# Designing a minibinder for PX domain containing 1

The target is PX domain containing 1, from Amniota.

Target sequence: MASAVFEGTSLVNMFVRGCWVNGIRRLIVSRRGDEEEFFEIRTEWSDRSVLYLHRSFADLGRLCKRLRDAFPEDRSELARTPLRQGLLAIKGAHDIETRLNEVEKLLETVISMPLFQV

Starting binder sequence: MSSKILLKIEEEVSPNIKKELILYEDGKLSLVRNKNGKISAAEFPAVSFGDFAIFLKLFGKNVSKEEVRKVAEKLDQ

The two are predicted to dock like this:
Amino acid sequence: MASAVFEGTSLVNMFVRGCWVNGIRRLIVSRRGDEEEFFEIRTEWSDRSVLYLHRSFADLGRLCKRLRDAFPEDRSELARTPLRQGLLAIKGAHDIETRLNEVEKLLETVISMPLFQV
Amino acid sequence: MSSKILLKIEEEVSPNIKKELILYEDGKLSLVRNKNGKISAAEFPAVSFGDFAIFLKLFGKNVSKEEVRKVAEKLDQ
């Protein structure tokens, strides 16, 4: 029951053109001045608008755990860089460039899951 | 029982494989795959509009401008 007017507007398609890791931000998260590291993810939409998302290492861990638990058959098809190994590589990296590279590799592993393939 | 569905995106990848992205009004997002009758699902509580955009990109689907506006109003107030 969308009206004919709303059906016309629903024909204008929006899509996400891309997502990538833009960098790392250290943000103050408490009154005491504690800092927390966030990965900045840039999303770009088909209308050229841009949104930034900040996600911590713990957030990435939760994403990977949920995907791994829900889609176990996809885990076995990611033999080169399994999700668990990718998280450990990020945790172990000591310089920013290495850490960003490992995050990008982890995300490439996620996008390679059969769940996300056509 | 469960929250109302705000948006559901479906794709039939093949006659035997169907995928869904389901966003609820409370911010829960479910990724569902039905492969030969076997249903698997991952649930992500309290997603932001940015999280939705990432999952939408991963699913490779389009949505209308009205759908995007509705989702943005519900998720990133």

All structures and outcomes below are a structural model's predictions, plausible but untested by experiment.

## The sheet and the first helix

Problem 1. The first trial makes E11L and K19W in the starting design. Binder Glu11, on strand 1, only grazes target Val118, while Lys19, on strand 2, lies against target Leu115 and hydrogen-bonds to its backbone. How do two hydrophobic replacements fare?

Solution. The variant is a far poorer predicted binder, with no reliable placement on the target. A rigid indole may be unable to reach the backbone as lysine does, though either mutation could be responsible. The starting design remains the current lead.

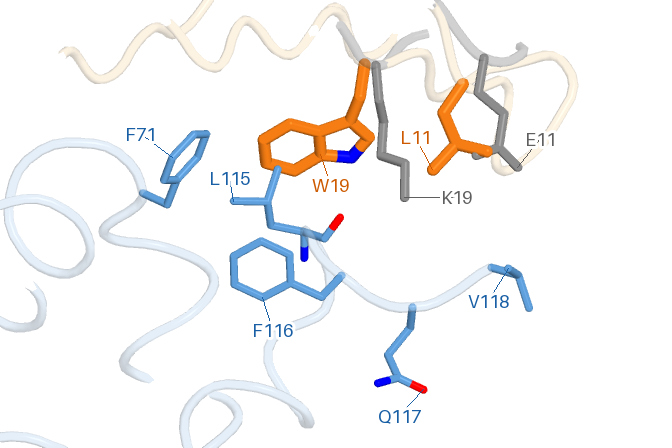
E11L and K19W are overlaid on the lead's pose near target Phe71 and Leu115 to Val118, with old side chains gray, new ones orange and target residues blue. The close-ups each come from a single predicted structure, whose polar contacts are dashed; some don't hold up in repeat predictions, and the text doesn't count them.

Problem 2. A53Y and K57N both alter helix 1, where binder Ala53 rests on target Thr43 and Trp45, and Lys57 lies along target Val16 and Cys19. What follows?

Solution. This pair gives a much poorer predicted binder that finds no settled position. Tyrosine may overfill a space suited to a methyl group, and asparagine lacks lysine's long carbon chain, but the trial cannot separate these effects.

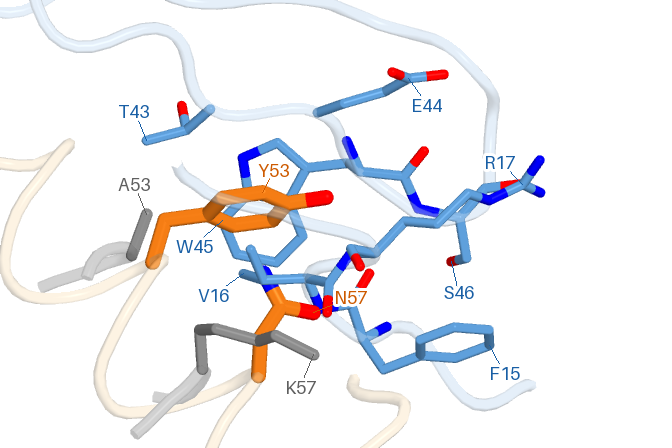
A53Y and K57N are overlaid on the lead's pose beside target Val16, Thr43 and Trp45.

Problem 3. K19Q changes the binder lysine that bonds to the backbone of target Leu115, and L56V shortens a helix 1 leucine touching target Val16 and Trp45. Do these modest changes matter?

Solution. They make a far poorer predicted binder, whose position is uncertain. Glutamine can donate a hydrogen bond but is shorter than lysine and uncharged. Valine has less reach than leucine and suits a helix less well. Either could explain the loss.

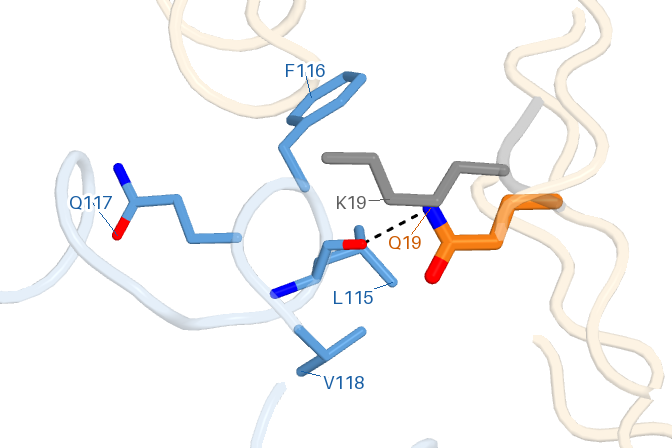
K19Q is shown with target Leu115 to Val118.

Problem 4. Binder Phe44, on strand 4, sits against target Leu63, Arg66 and Leu67, and Phe59, on helix 1, meets target Phe116. What do F44Y and F59Q do together?

Solution. The result is a much poorer predicted binder with no dependable docking arrangement. Both mutations bring polar groups to largely hydrophobic contacts, where they would probably shed water without finding a hydrogen-bond partner. Their separate costs are unknown.

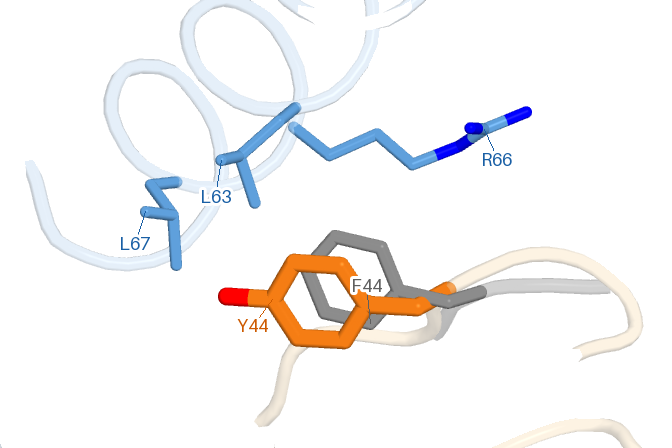
F44Y is overlaid on the lead's pose among target Leu63, Arg66 and Leu67.

## The helices and their connecting loop

Problem 5. Binder Val63, in the loop between the helices, touches target Met14 and forms a backbone-to-backbone hydrogen bond with it. What happens when V63G removes its side chain?

Solution. This mutation alone yields a far poorer predicted binder, and the complex is no longer well defined. Glycine has the atoms for the same hydrogen bond, so the likely trouble is a loop too flexible to hold them in place.

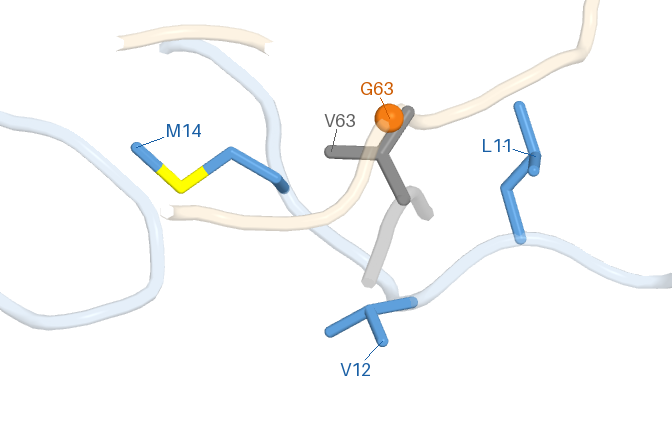
V63G is shown near target Leu11, Val12 and Met14.

Problem 6. Binder Gly50, on helix 1, makes only glancing contact with target Leu53. What is the effect of the methyl group added by G50A?

Solution. The alanine variant is a much poorer predicted binder and cannot be placed reliably. So faint a contact does not explain this. There may be no room for a side chain, or the backbone may need a shape that favors glycine.

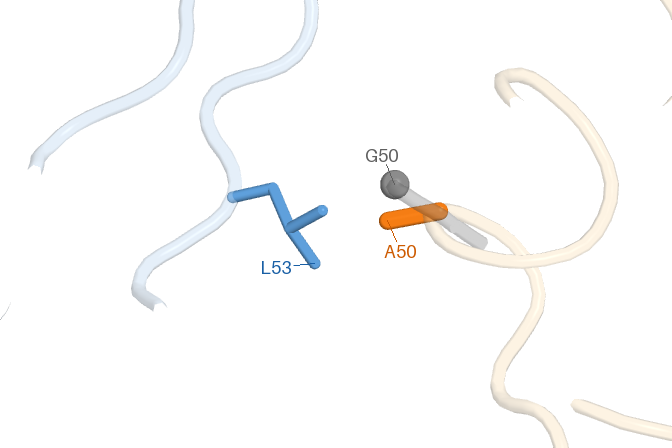
G50A is shown beside target Leu53.

Problem 7. K57F and V68F introduce two aromatic rings. Binder Lys57 touches target Val16 and Cys19, while Val68, on helix 2, touches target Met14 and Trp45. How does the variant compare?

Solution. It is about as good a predicted binder as the current lead, and is not kept. Phe57 retains the old contacts and adds target Gly18, and Phe68 meets the same partners as valine. Both sites seem to accept a ring, although opposing effects could be cancelling.

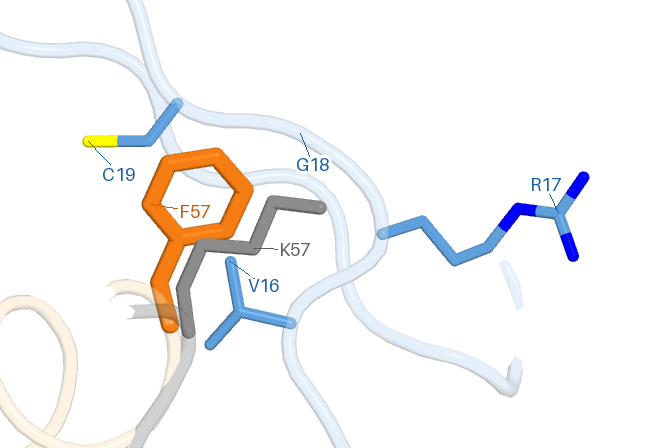
K57F is shown along target Val16 to Cys19.

Problem 8. Binder Asp51, on helix 1, forms a salt bridge with target Arg55. What comes of removing its charge with D51S?

Solution. The outcome is a comparable predicted binder, so Asp51 stays. Ser51 hydrogen-bonds to target Arg55, suggesting that a neutral polar partner suffices. Elsewhere, binder Lys19 shifts its hydrogen bond to target Phe116, Lys57 reaches target Ile111, and Ile54 leaves target Ile41.

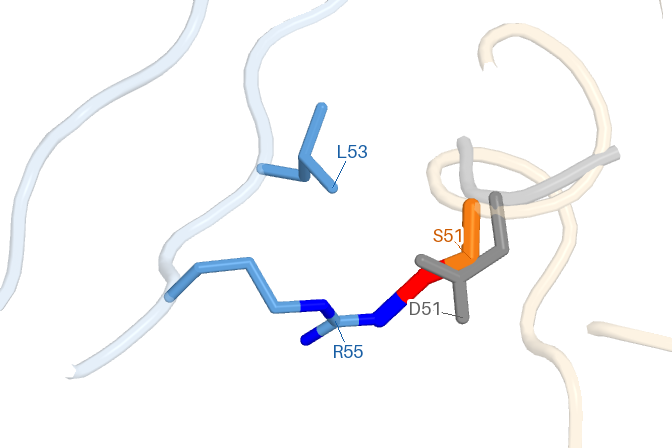
D51S is shown with target Leu53 and Arg55.

## Contacts across the sheet and helices

Problem 9. Binder Ser40, on strand 4, touches target Phe71, and Val63 holds target Met14 through packing and a backbone hydrogen bond. What happens when S40N and V63I enlarge both a little?

Solution. The variant is a better predicted binder and becomes the current lead. Asn40 still touches target Phe71 and adds a hydrogen bond to the backbone of Ala70. Ile63 keeps the backbone bond to target Met14 but loses the packing. The amide's new bond is a plausible source of the gain, though neither mutation is tested alone.

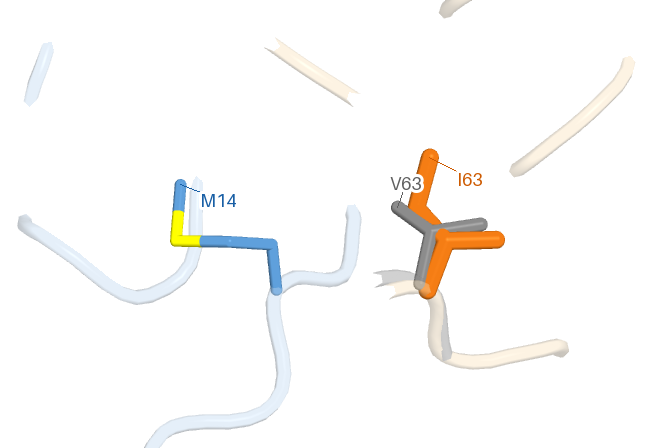
V63I is shown next to target Met14.

Problem 10. In the new lead, binder Leu56 leans on target Trp45, and Lys65, on helix 2, lies against target Met14. What do L56S and K65H bring?

Solution. They produce a far poorer predicted binder without a clear docking position. Serine cannot cover an indole as leucine does, and the loss in trial 3 also involves a smaller residue 56. That suggests a need for leucine's bulk, but histidine may also be a poor substitute for lysine's flexible chain.

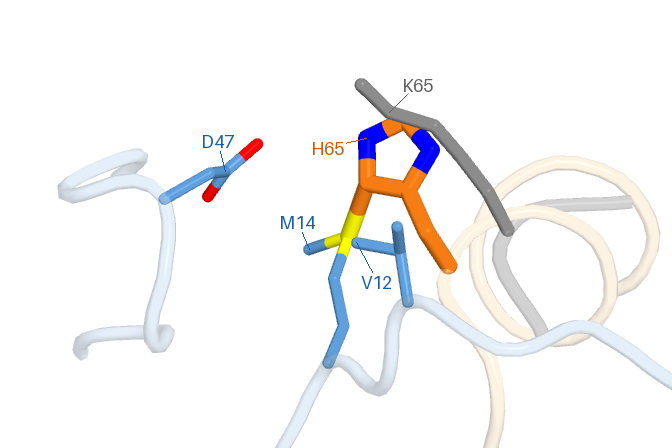
K65H is shown with target Val12, Met14 and Asp47.

Problem 11. Binder Arg33, on strand 3, contacts target Phe71 and Leu115 and forms salt bridges with target Glu73 and Asp74. How does R33F fare?

Solution. Phenylalanine makes this a much poorer predicted binder. The ring keeps the hydrophobic contacts, but the salt bridges vanish, as does one between binder Lys35 and target Glu73. Binder Lys19 also loses its bond to target Gln117, and Leu31 its contact with target Leu115. The acidic loop apparently needs a positive partner here.

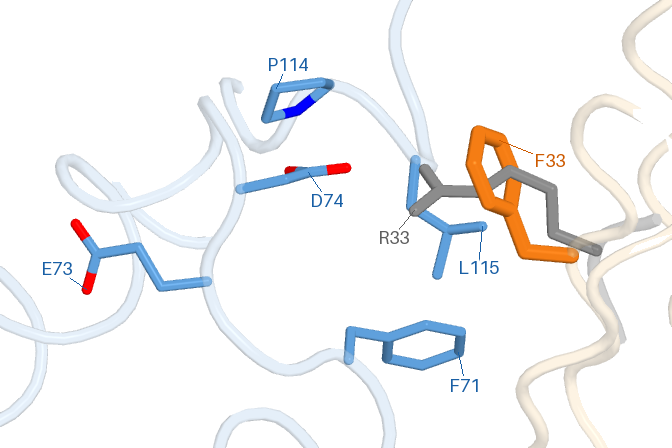
R33F is shown among target Phe71, Glu73, Asp74 and Leu115.

Problem 12. Binder Asn40 and Ala42 both touch target Phe71, and Asn40 also bonds to the backbone of target Ala70. What results from N40M with A42Y?

Solution. A far poorer predicted binder results, with no trustworthy placement. Methionine cannot make the amide's hydrogen bond, and tyrosine probably crowds target Phe71. Either or both may be to blame.

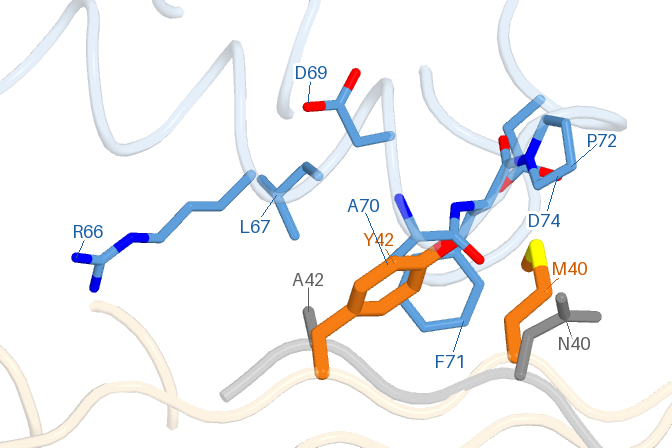
N40M and A42Y are overlaid on the lead's pose near target Leu67, Ala70 and Phe71.

Problem 13. Binder Lys35, on strand 3, makes a salt bridge with target Glu73. Does K35R change anything?

Solution. The variant is neither a clearly better nor a clearly poorer predicted binder, and Lys35 is retained. Arginine makes the same salt bridge, so the shape of the charged group seems to matter little here.

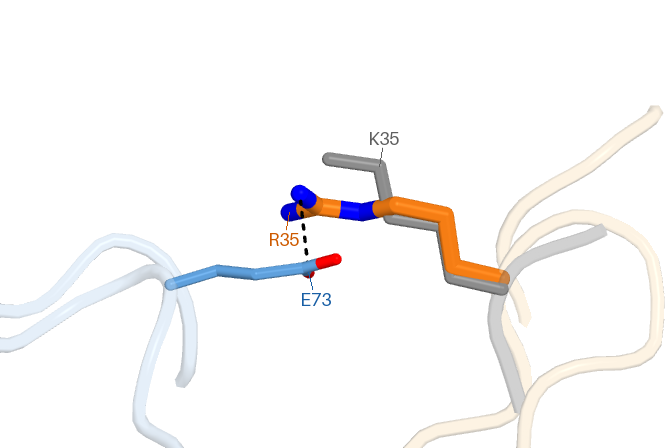
K35R is shown with target Glu73.

Problem 14. In the current lead, binder Lys19 hydrogen-bonds to the backbones of target Leu115 and Gln117, and Lys57 runs along target Val16, Arg17, Gly18 and Cys19. What do K19Y and K57L do?

Solution. Together they give a much poorer predicted binder whose docking is unresolved. Lysine's flexible, charged tip suits backbone carbonyls, and tyrosine may not reproduce those bonds. This trial alone cannot divide the loss between the mutations.

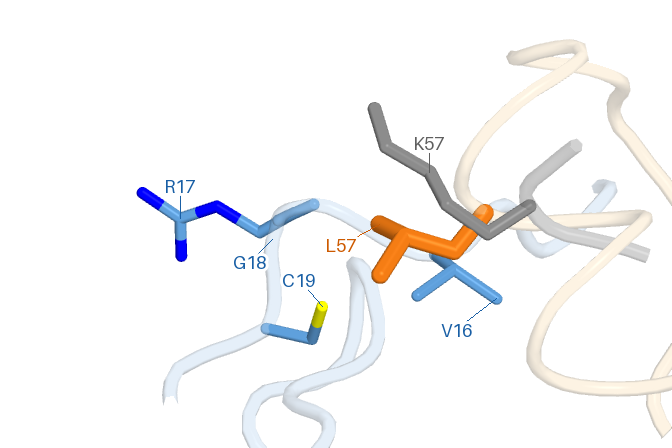
K57L is shown beside target Val16 to Cys19.

Problem 15. R33Y replaces the binder arginine that pairs with target Glu73 and Asp74 and touches Phe71 and Leu115. A41V enlarges a strand 4 residue that just brushes target Ala70 and Phe71. What is the combined effect?

Solution. The design is a far poorer predicted binder. Tyr33 touches target Phe71, Pro114 and Leu115, Val41 remains peripheral, and binder Glu43 gains a backbone hydrogen bond to target Arg66. However, the salt bridges from binder positions 33 and 35 disappear. As with R33F, the missing charge is the likely cause.

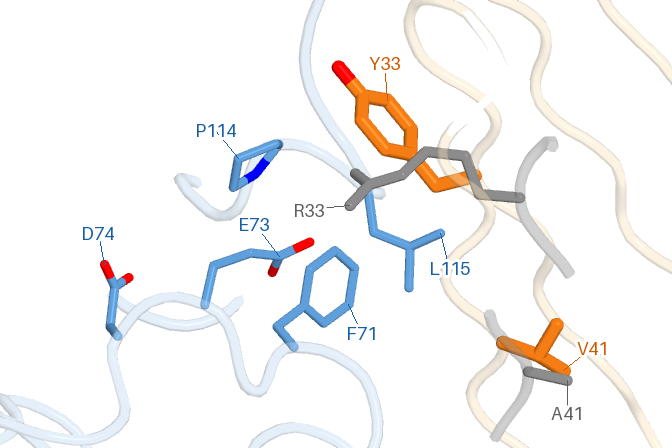
R33Y and A41V are shown near target Phe71, Glu73, Asp74, Pro114 and Leu115.

## Helix 1, the loop and strand 1

Problem 16. K57L now comes alone, replacing the binder lysine that lies along target Val16 to Cys19. How does it compare with the current lead?

Solution. It is a poorer predicted binder, though by less than in trial 14, which suggests that K19Y adds harm there. Leu57 keeps target Val16, Gly18 and Cys19 but loses Arg17, perhaps for lack of reach. That explanation is incomplete, because Phe57 also misses target Arg17 in trial 7, where the variant matches an earlier lead.

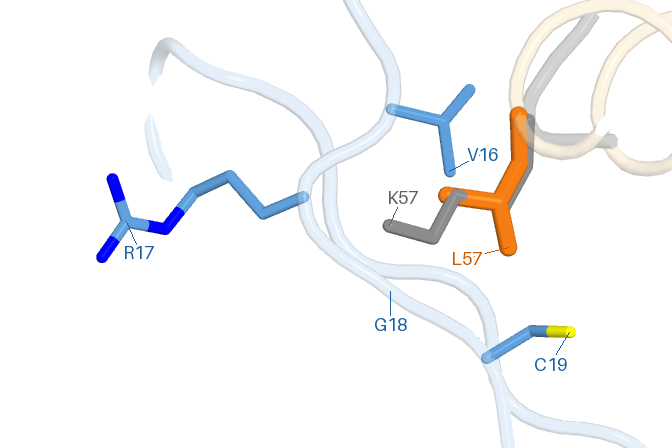
K57L is shown with target Val16, Arg17, Gly18 and Cys19.

Problem 17. Binder Leu58, on helix 1, contacts target Ile111 and Phe116, and Ile63 shares a backbone hydrogen bond with target Met14. L58I and I63L change only side-chain branching. What follows?

Solution. The swap gives a better predicted binder, and both mutations enter the current lead. Ile58 meets target Val110 and Phe116, while the Leu63 backbone bonds to target Asn13 as well as Met14. Binder Arg33 gains a bond to the backbone of target Leu115, and Glu43 gains a backbone bond to target Arg66. Binder Lys19 trades its hydrogen bonds for contact with target Phe116, and Leu31 leaves target Leu115. The interface seems to settle into a better fit, for which neither mutation can take sole credit.

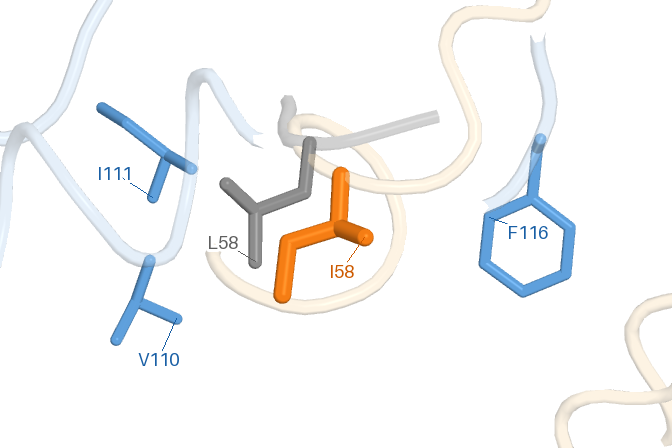
L58I is shown among target Val110, Ile111 and Phe116.

Problem 18. Binder Val13, on strand 1, only skims target Phe116, Gln117 and Val118. What does V13L do?

Solution. Leucine makes a better predicted binder and is carried forward. It rests against target Gln117 and Val118, probably because its extra length closes a gap left by valine. Binder Asn40 also gains a hydrogen bond to target Glu73.

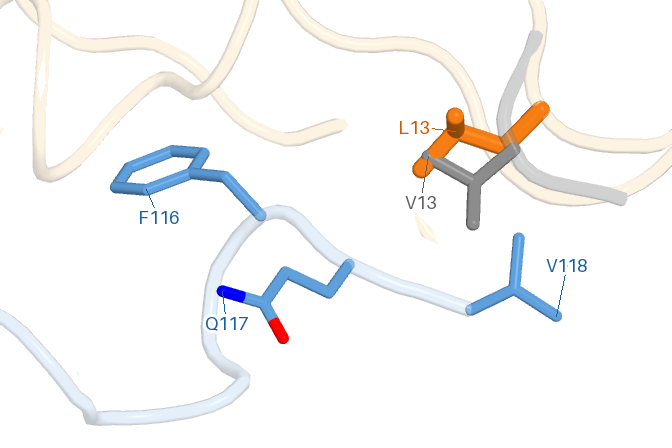
V13L is shown with target Phe116, Gln117 and Val118.

Problem 19. Binder Leu63 bonds through its backbone to target Asn13 and Met14, while Glu67, on helix 2, has no lasting contact with the target. How do L63I and E67D fare?

Solution. The variant is an essentially equal predicted binder and is not adopted. Ile63 keeps the same backbone bonds and Asp67 stays out of the interface, though binder Leu13 loses target Val118. The bond to target Asn13 therefore does not require leucine, which hints that L58I matters more in trial 17.

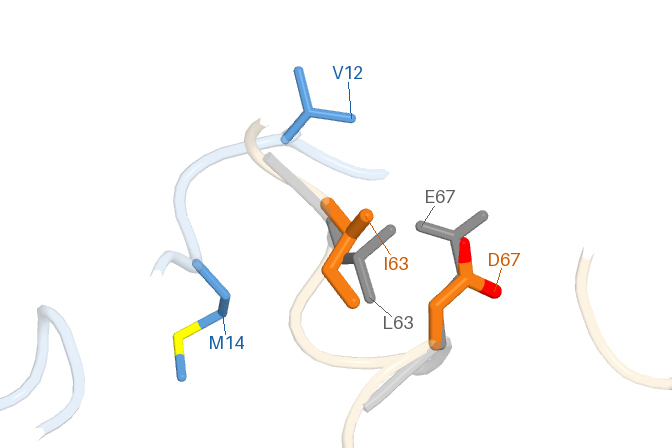
L63I and E67D are shown with target Val12 and Met14.

## The whole interface

The best design comes from trial 18. It carries V13L, S40N, L58I and V63L relative to the starting design and is a far better predicted binder, with a confidently modelled interface.

Final binder sequence: MSSKILLKIEEELSPNIKKELILYEDGKLSLVRNKNGKINAAEFPAVSFGDFAIFLKIFGKNLSKEEVRKVAEKLDQ

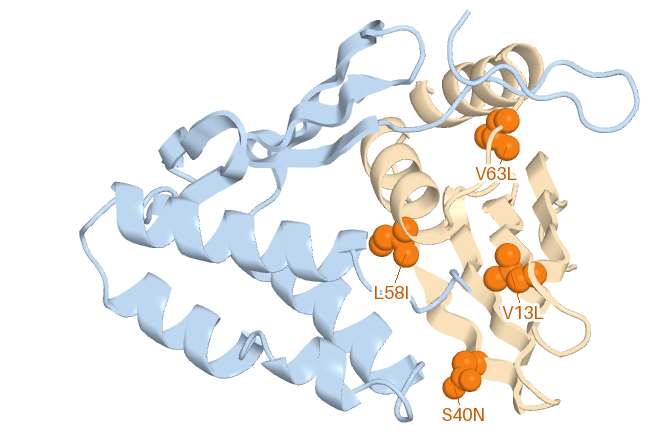
The final complex shows the target in pale blue, the binder in pale orange and the side chains that differ from the start as orange spheres.

The predictions favor a closely fitted hydrophobic center. Binder Phe49, Phe52, Ala53, Leu56 and Val68 gather around target Trp45. Binder Phe44 and Phe55 cover target Leu63, while Leu31, Ile58 and Phe59 meet target Phe116. A leucine at binder position 13 extends the packing to target Gln117 and Val118.

Around this center, they favor polar groups with specific partners: binder Arg33 beside the target's acidic Glu73 and Asp74, Asn40 at the backbone of target Ala70, and lysines at 19 and 57, which in the final design reach the backbones of target Phe116 and Arg17. Leucine or isoleucine at binder position 63 supports backbone pairing with target Asn13 and Met14. Binder position 51 accepts aspartate or serine, and position 35 lysine or arginine.

The clearest things to avoid in the binder are an aromatic ring at 33, glycine at 63, even an alanine in place of Gly50 and, less severely, leucine at 57. Paired mutations warn more tentatively against replacing Lys19, putting large rings at 42 or 53, shrinking Leu56, or adding polarity at 44 or 59. The predicted gains all come from small changes in side-chain length or branching that preserve each position's polar or hydrophobic character.